# Interface edits in a nanobody designed against ribosomal protein bS6

Target, small ribosomal subunit protein bS6: MRHYEVVFIVHPDQSEQVPAMVERYQTLVTGQGGAVHRLEDWGRRQLAYPIQKLVKAHYVCMNIECGQATLDELEHSFRYNDAVLRHLVIKTKKAQTSPSIMMKSVEREEARKASTEASAPAQAQ

Starting nanobody (both chains numbered sequentially): EVQLVESGGGVVQPGGSLRLSCAASGFTFSKSVMYWYRQAAGIERELIASINSDGKANYVDSVKGRFTISRDNSENTMYLQMNSLRAEDTGLYYCAALVPVFGSRLHPSYLNYWGQGTLVTVSS

A model of the two together, with the target as the first chain:
């Protein structure tokens, strides 16, 4: 069993299907004796370079512990899912126990948007 | 607050049986994936069994056929029935759960939480 960080990006038109994809991939990992230690939905984010004329994609990060056969099946599932544009797998040393730097940034962005939408233009009150 | 409390550890002879419990609180137990880990002296914690929210179980080869993971959603409790125990099964046994953490509803996140562990000793 080894630890991996798996990032996959999903066509933005398929964002509503991401919860179902996540559930399937979690079940694939746990159903073969692996574990998911952290899972983060980073939402739609700007691509550094266009992919298939797209400038945004929906990012998901999974931190898992599994054997090689499970990882191979997960990567196979990404390749045969037309909604998954790219994926990246990085071997890691141990389970992550706190939110990623990216997730903290996502949370701050969401908090700023909520505060801005809740506020009228600045006035002394 | 998420809490996982293991119990049921003890000393048992080889070939014996033991049942571990993990009492959970602070999250929606019925919707979580639960795990059992063990840690023998001098080695890293290893995953030994998992159980999905629908009750589907999985095991590593070293315990398959001897250990049975189960859950009781009405009691918020997970169990590990350990049969045909061996000296190699000696260690600290932890339960764990993948739990949704507070954050944006638009960008959910999940983290694995561990209990404190319960000691199992199989004396030879």
């Amino acid at each position: 069993m080894r630890h991996y960080e798996v990032v996959f990006i999903v066509h933005p038109d398929q964002s509503e299907q991401v919860p179902a994809m996540v559930e399937r991939y979690q079940t694939l990992v746990t159903g073969q004796g692996g574990a998911v230690h952290r899972l983060e939905d980073w939402g739609r984010r700007q691509l550094a370079y266009p992919i298939q004329k797209l400038v945004k994609a929906h990012y998901v990060c999974m931190n898992i512990e599994c054997g090689q056969a499970t990882l191979d099946e997960l990567e196979h599932s990404f390749r045969y899912n037309d909604a998954v544009l790219r994926h990246l797998v990085i071997k890691t040393k141990k389970a992550q126990t706190s939110p990623s730097i990216m997730m903290k940034s996502v949370e701050r962005e969401e908090a700023r948007k909520a505060s801005t939408e809740a506020s009228a233009p600045a006035q002394a009150q | 607050e998420v809490q996982l409390v293991e119990s049921g550890g003890g000393v048992v002879q080889p070939g014996g049986s033991l049942r571990l419990s993990c009492a959970a609180s602070g999250f929606t137990f019925s919707k979580s994936v639960m795990y059992w880990y063990r840690q023998a002296a001098g080695i890293e914690r290893e995953l030994i069994a998992s159980i999905n929210s629908d009750g589907k179980a999985n095991y590593v080869d070293s315990v398959k056929g001897r250990f049975t993971i189960s859950r009781d959603n009405s009691e918020n409790t997970m169990y590990l029935q350990m049969n045909s125990l061996r000296a190699e099964d000696t260690g600290l046994y932890y339960c764990a759960a993948l739990v949704p953490v507070f954050g944006s509803r638009l960008h959910p996140s999940y983290l694995n939480y561990w209990g404190q562990g319960t000691l199992v000793t199989v004396s030879s």

All structures and outcomes are computed predictions, with no laboratory measurement behind them.

## CDR3 and CDR1 along the target's strand

Round 1 makes the CDR3 edit N112T, which is predicted to strengthen binding. Binder Asn112 pairs backbone to backbone with target His37 and rests against it. Threonine keeps that arrangement and adds a hydrogen bond to the backbone of target Val36. Its β-branched side chain favors an extended chain, which may suit this strand pairing. The variant becomes the parent sequence.

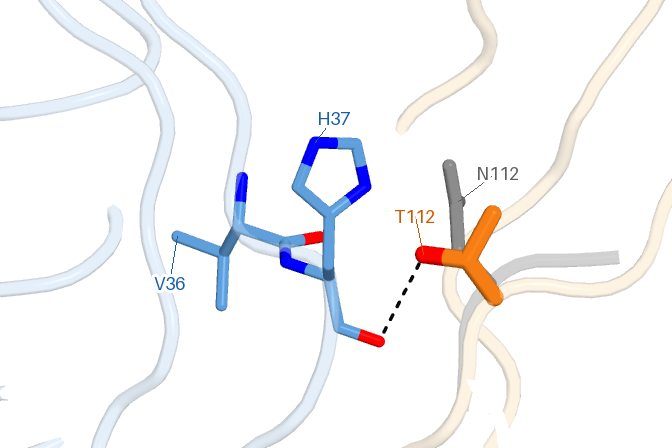
N112T beside target Val36 and His37, with the old side chain gray, the new one orange and target residues blue. In every panel, a dashed line is a polar contact in that particular model; the discussion ignores those that don't recur across predictions.

Round 2 tests H107S in CDR3, and predicted binding moves in neither direction. Binder His107 touches target Val106 and Glu110 and hydrogen-bonds to Glu110 and the Asp41 backbone. Serine bonds to target Asp41 and meets Pro19, while binder Phe102 and Ser109 lose their contacts with the target's 103–110 helix. The gains may offset the losses. The parent sequence stays.

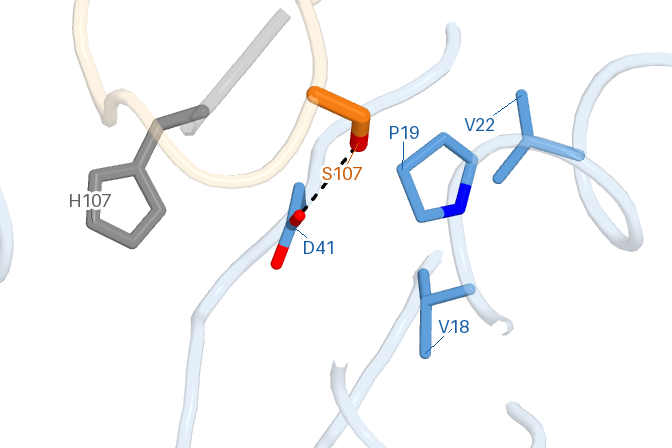
H107S with target Val18, Pro19, Val22 and Asp41, the old binder laid onto the new pose.

Round 3 introduces Y35M in CDR1, which is strongly detrimental to predicted binding. Binder Tyr35 lies against target Ala35 and hydrogen-bonds to the Val36 backbone. Methionine has neither the ring nor the hydroxyl, a plausible cause, but the variant cannot be placed reliably enough to read its contacts. It is discarded.

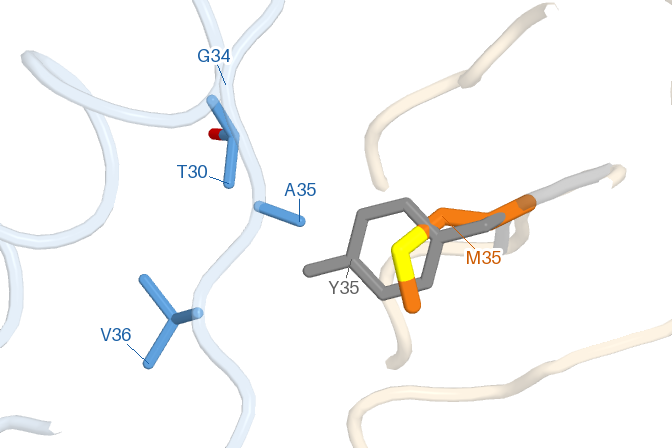
Y35M laid onto the earlier design's pose, with target Thr30, Gly34, Ala35 and Val36.

Round 4 swaps in S53T in CDR2 and L98F in CDR3, which together are expected to give a stronger binder. Binder Leu98 reaches only target Val36, whereas the broader phenylalanine ring also covers Gln26 and Leu39. Binder residue 53 has no consistent target contact in either form, and binder Val33 and Phe102 each give up some packing. The ring is the likelier source of the gain, although neither edit is tested alone. Both enter the parent sequence.

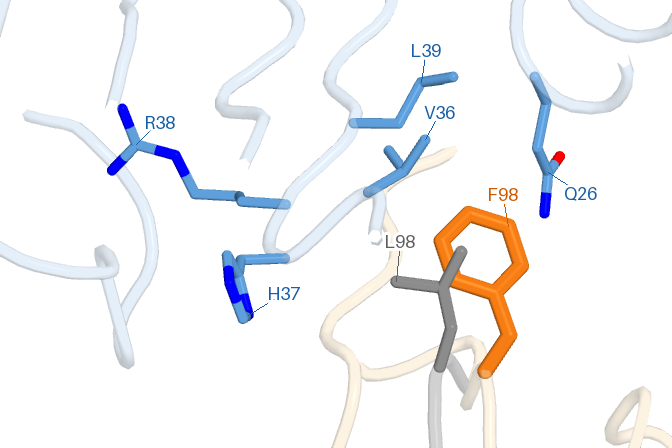
L98F with target Gln26, Val36, His37, Arg38 and Leu39.

Round 5 combines F102Y and S104N in CDR3, after which modelled binding is far worse than that of the parent sequence. Binder Phe102 and Ser104 only graze the target helix near Glu107. Tyr102 makes no lasting contact, while Asn104 bonds to the backbone of target Glu110. The pose shifts, and binder His107 leaves target Val106 and Glu110 for Pro19. That rearrangement may explain the loss, but it cannot be assigned to one edit. Neither is kept.

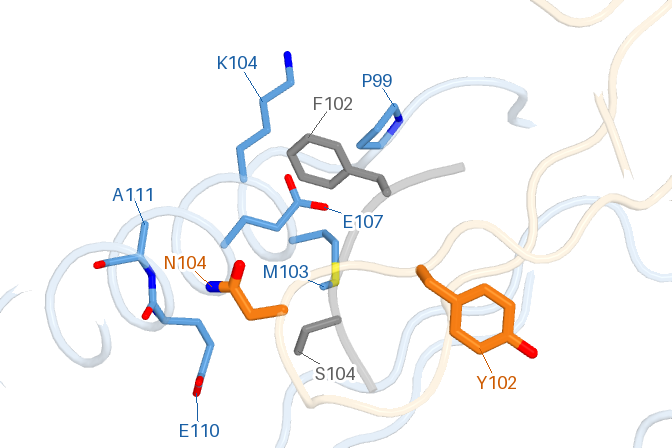
S104N and F102Y with target Pro99, Met103, Lys104, Glu107, Glu110 and Ala111.

The round 6 variant, T112Q in CDR3, is dropped because it is predicted to bind far worse. Glutamine preserves the backbone pairing with target His37 but loses threonine's bond to the Val36 backbone. Both asparagine and glutamine trail threonine here, suggesting that a compact, branched side chain fits better than an amide.

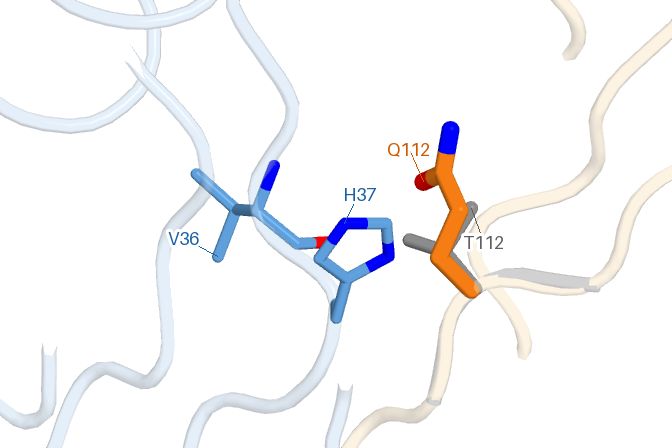
T112Q with target Val36 and His37.

## The face formed by the strand and neighboring helix

Round 7 makes the CDR3 edit P108F, and the prediction is that it strengthens binding. Binder Pro108 contacts only target Asp41, with which it shares a backbone hydrogen bond. Phenylalanine retains this and extends onto target Pro19, Val22 and Leu39, a nonpolar patch where helix meets strand. Covering that patch probably outweighs the loss of the bond from binder Thr112 to target Val36. Binder Asn58 and Phe102 also gain contacts, and the edit joins the parent sequence.

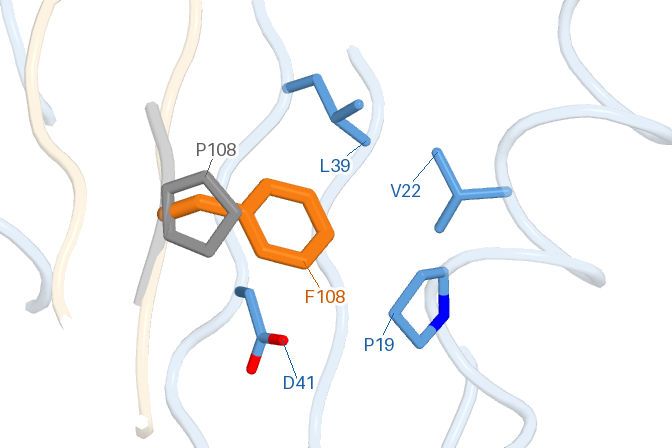
P108F with target Pro19, Val22, Leu39 and Asp41.

Round 8 tests Y35F in CDR1, and the direction of predicted binding is downward. The ring still rests on target Ala35, but without the hydroxyl it cannot bond to the Val36 backbone. Because the two residues differ only by that group, the result points fairly directly to a useful hydrogen bond. Tyrosine is retained.

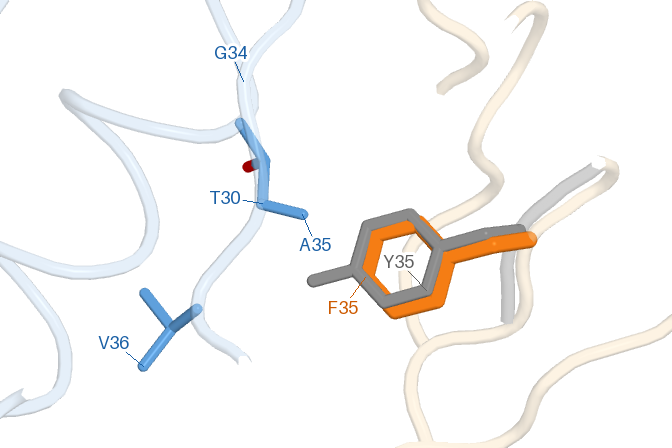
Y35F with target Thr30, Gly34, Ala35 and Val36.

Round 9 pairs F98H with F102N in CDR3, a combination that is highly detrimental to computed binding. Binder Phe98 spreads across target Gln26 and the strand from Val36 to Leu39. Histidine bonds to Gln26 and the Val36 backbone but covers much less of the strand. Binder Asn102 gives up phenylalanine's packing against target Met103, Glu107 and Glu110. New polar bonds apparently fail to replace the lost aromatic surface, though each edit's share is unknown. Both are discarded.

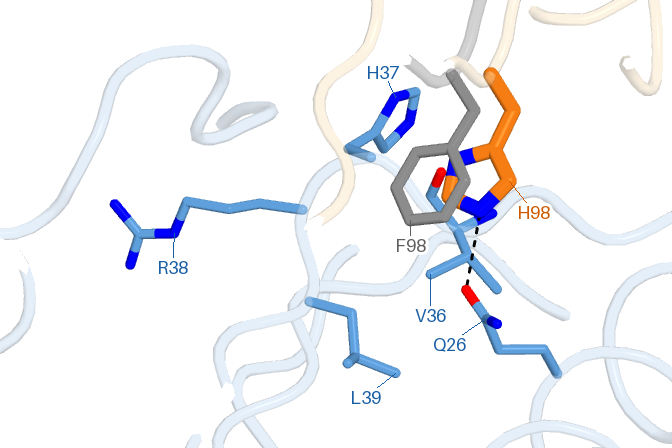
F98H with target Gln26, Val36, His37, Arg38 and Leu39.

Round 10 swaps Y35P into CDR1, which is expected to leave a much weaker binder. The contacts with target Ala35 and Val36 disappear and the pose moves. In the binder framework, Tyr37 loses its bonds to target His37 and Glu65, and Leu47 leaves target Gly34. Proline lacks a backbone NH and may distort the nanobody's own strand as well as removing tyrosine's contacts. The parent sequence stands.

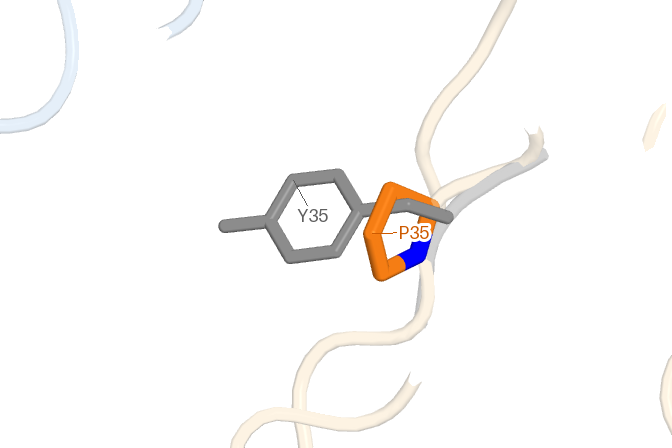
Y35P with the old binder laid onto the new pose, where no target residue is near enough to draw.

Round 11 combines Y35F in CDR1 with F108L in CDR3, and predicted binding falls far below that of the parent sequence. Binder Phe35 merely brushes target Gln26 and Thr30, and binder Tyr37 and Ser104 lose hydrogen bonds. Binder Leu108 keeps the backbone bond to target Asp41 but no longer covers Pro19, Val22 or Leu39. The decline exceeds that of Y35F alone, which suggests that leucine adds a cost in this pairing. Neither edit is kept.

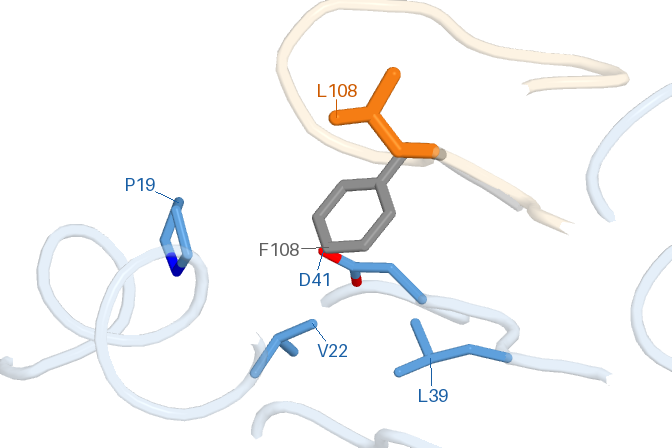
F108L with target Pro19, Val22, Leu39 and Asp41.

The round 12 variant, F108I in CDR3, is predicted to bind worse and is dropped. Like leucine, isoleucine holds the backbone bond to target Asp41 while leaving the nonpolar patch uncovered. Binder Phe98 also loses touch with target Leu39. Hydrophobicity alone thus seems insufficient, since proline, leucine and isoleucine all lack the ring's reach.

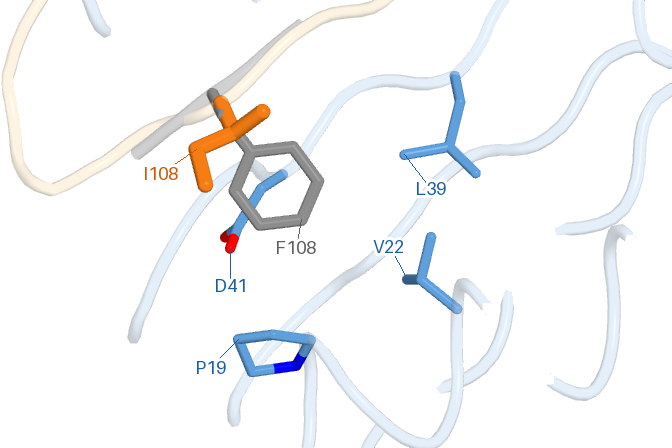
F108I with target Pro19, Val22, Leu39 and Asp41.

## CDR1 and CDR2 near target Thr30

Round 13 makes the CDR1 edit Y35N, which is expected to weaken binding greatly. Asparagine can form hydrogen bonds, but it appears too short to reach target Ala35 and Val36 as tyrosine does. Binder Asn52 and Asn58 also lose contacts with target Thr30, as does binder Phe98 with target Gln26. The edit is rejected.

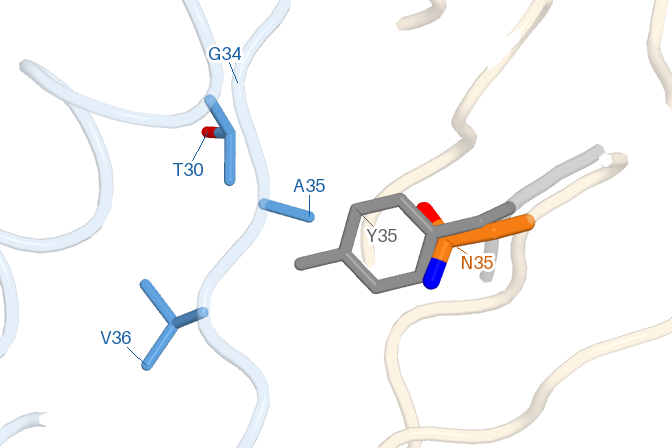
Y35N with target Thr30, Gly34, Ala35 and Val36.

Round 14 tests S50R in CDR2, and modelled binding turns sharply downward. Binder Ser50 sits just within reach of target Thr30. Arginine gains a hydrogen bond to target Thr27, but binder Tyr35 and Asn52 lose their bonds to target Val36 and Thr30, and binder Leu47 leaves target Gly34. The long side chain probably crowds this region and displaces its neighbors. Serine stays.

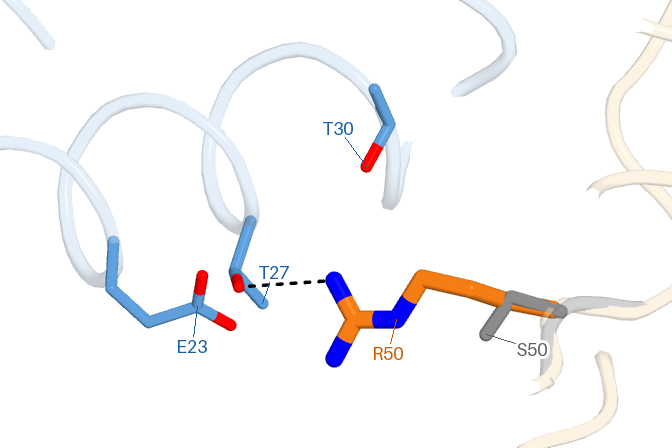
S50R with target Glu23, Thr27 and Thr30, the old binder laid onto the new pose.

## CDR3 against the target's 103–110 helix

Round 15 introduces S104G in CDR3, which is neutral for predicted binding. Glycine removes the hydrogen bond from binder Ser104 to target Glu110, and the other contacts hold. That bond therefore seems to contribute little. The parent sequence is unchanged.

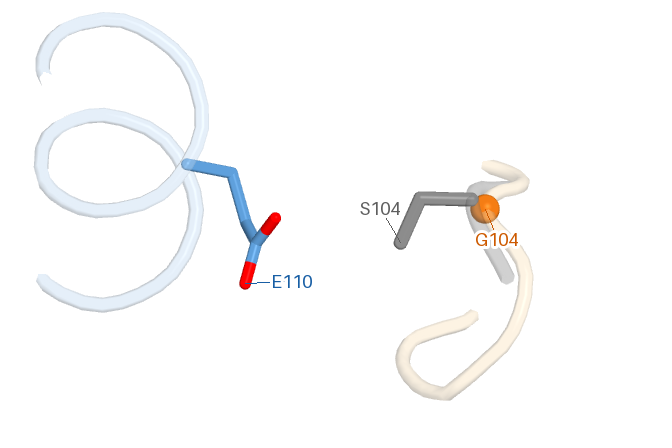
S104G with target Glu110.

Round 16 swaps in S104H, which is expected to make the nanobody a weaker binder. Histidine leans against target Glu110 in place of serine's hydrogen bond, and binder Phe108 loses contact with target Pro19. Since glycine gives up the same bond without penalty, added bulk that disturbs the loop is the more plausible cause. The edit is not kept.

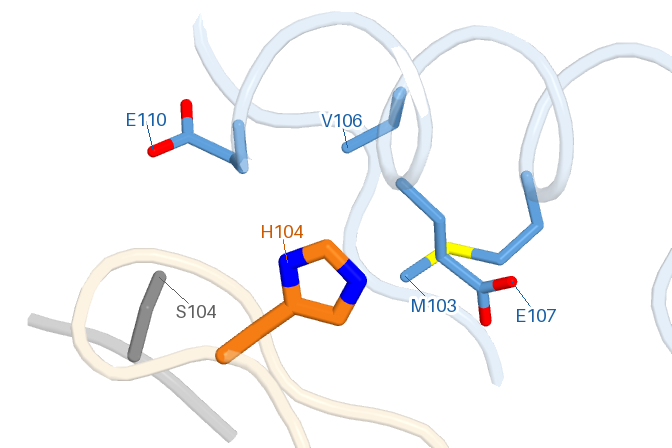
S104H with target Met103, Val106, Glu107 and Glu110.

Round 17 combines F102R and Y110L in CDR3, after which computed binding is worse than that of the parent sequence. Binder Arg102 forms a salt bridge with target Glu107 but lacks phenylalanine's contacts with Met103 and Glu110. Binder Ser109 also leaves target Met103. Binder Leu110 preserves tyrosine's packing and backbone pairing with target Leu39. The contact changes point toward binder position 102, though a cost from Y110L cannot be excluded. Both edits are discarded.

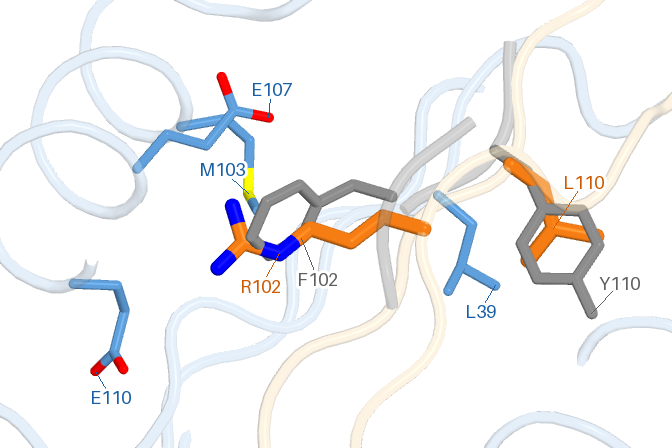
Y110L and F102R with target Leu39, Met103, Glu107 and Glu110.

The round 18 variant, S109T in CDR3, is dropped for weaker predicted binding. Binder Ser109 fits against target Glu40 and Met103, whereas threonine only skims these residues along with Leu39 and Glu107. Binder Asn58 and Ser104 lose contacts too. The extra methyl group may prevent a close fit between the target's strand and helix.

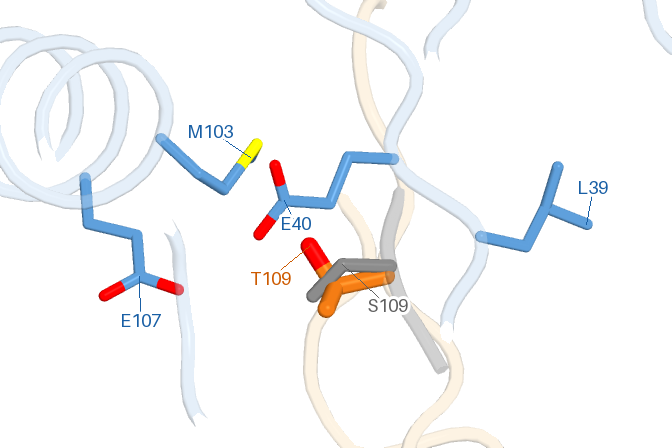
S109T with target Leu39, Glu40, Met103 and Glu107.

## The interface as a whole

The best design is the parent sequence established in round 7, carrying S53T, L98F, P108F and N112T. It is predicted to bind far better than the starting nanobody, and its interface is modelled with confidence.

Final sequence: EVQLVESGGGVVQPGGSLRLSCAASGFTFSKSVMYWYRQAAGIERELIASINTDGKANYVDSVKGRFTISRDNSENTMYLQMNSLRAEDTGLYYCAAFVPVFGSRLHFSYLTYWGQGTLVTVSS

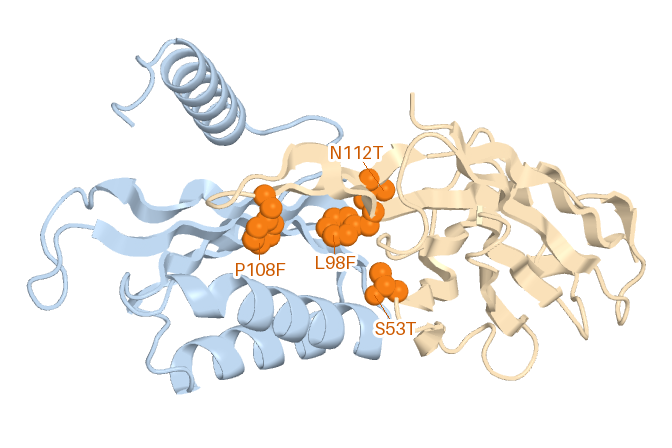
The whole final complex, with the target pale blue, the binder pale orange and the side chains that differ from the start as orange spheres.

The predictions favor a binder whose CDR3 backbone pairs with the target strand, joining binder positions 108, 110 and 112 to target Asp41, Leu39 and His37. Threonine is preferred to either amide at binder 112. Phenylalanine at binder 108 reaches the target patch of Pro19, Val22 and Leu39, which the aliphatic residues tried there miss. Binder position 35 calls for tyrosine, whose ring rests on target Ala35 and whose hydroxyl reaches the Val36 backbone. Every replacement tried there lowers predicted binding.

Phenylalanine also appears favored at binder 98, over the strand, and at binder 102, against the 103–110 helix, though that evidence comes only from paired edits. Binder Tyr37, Leu47, Asn52, Asn58, Leu111 and Trp114 supply further contacts whose importance is untested.

Binder positions 50, 104 and 109 are best kept small, while binder 107 tolerates either histidine or serine. The predictions argue against adding bulk at the small positions or trading aromatic packing for an isolated hydrogen bond or salt bridge.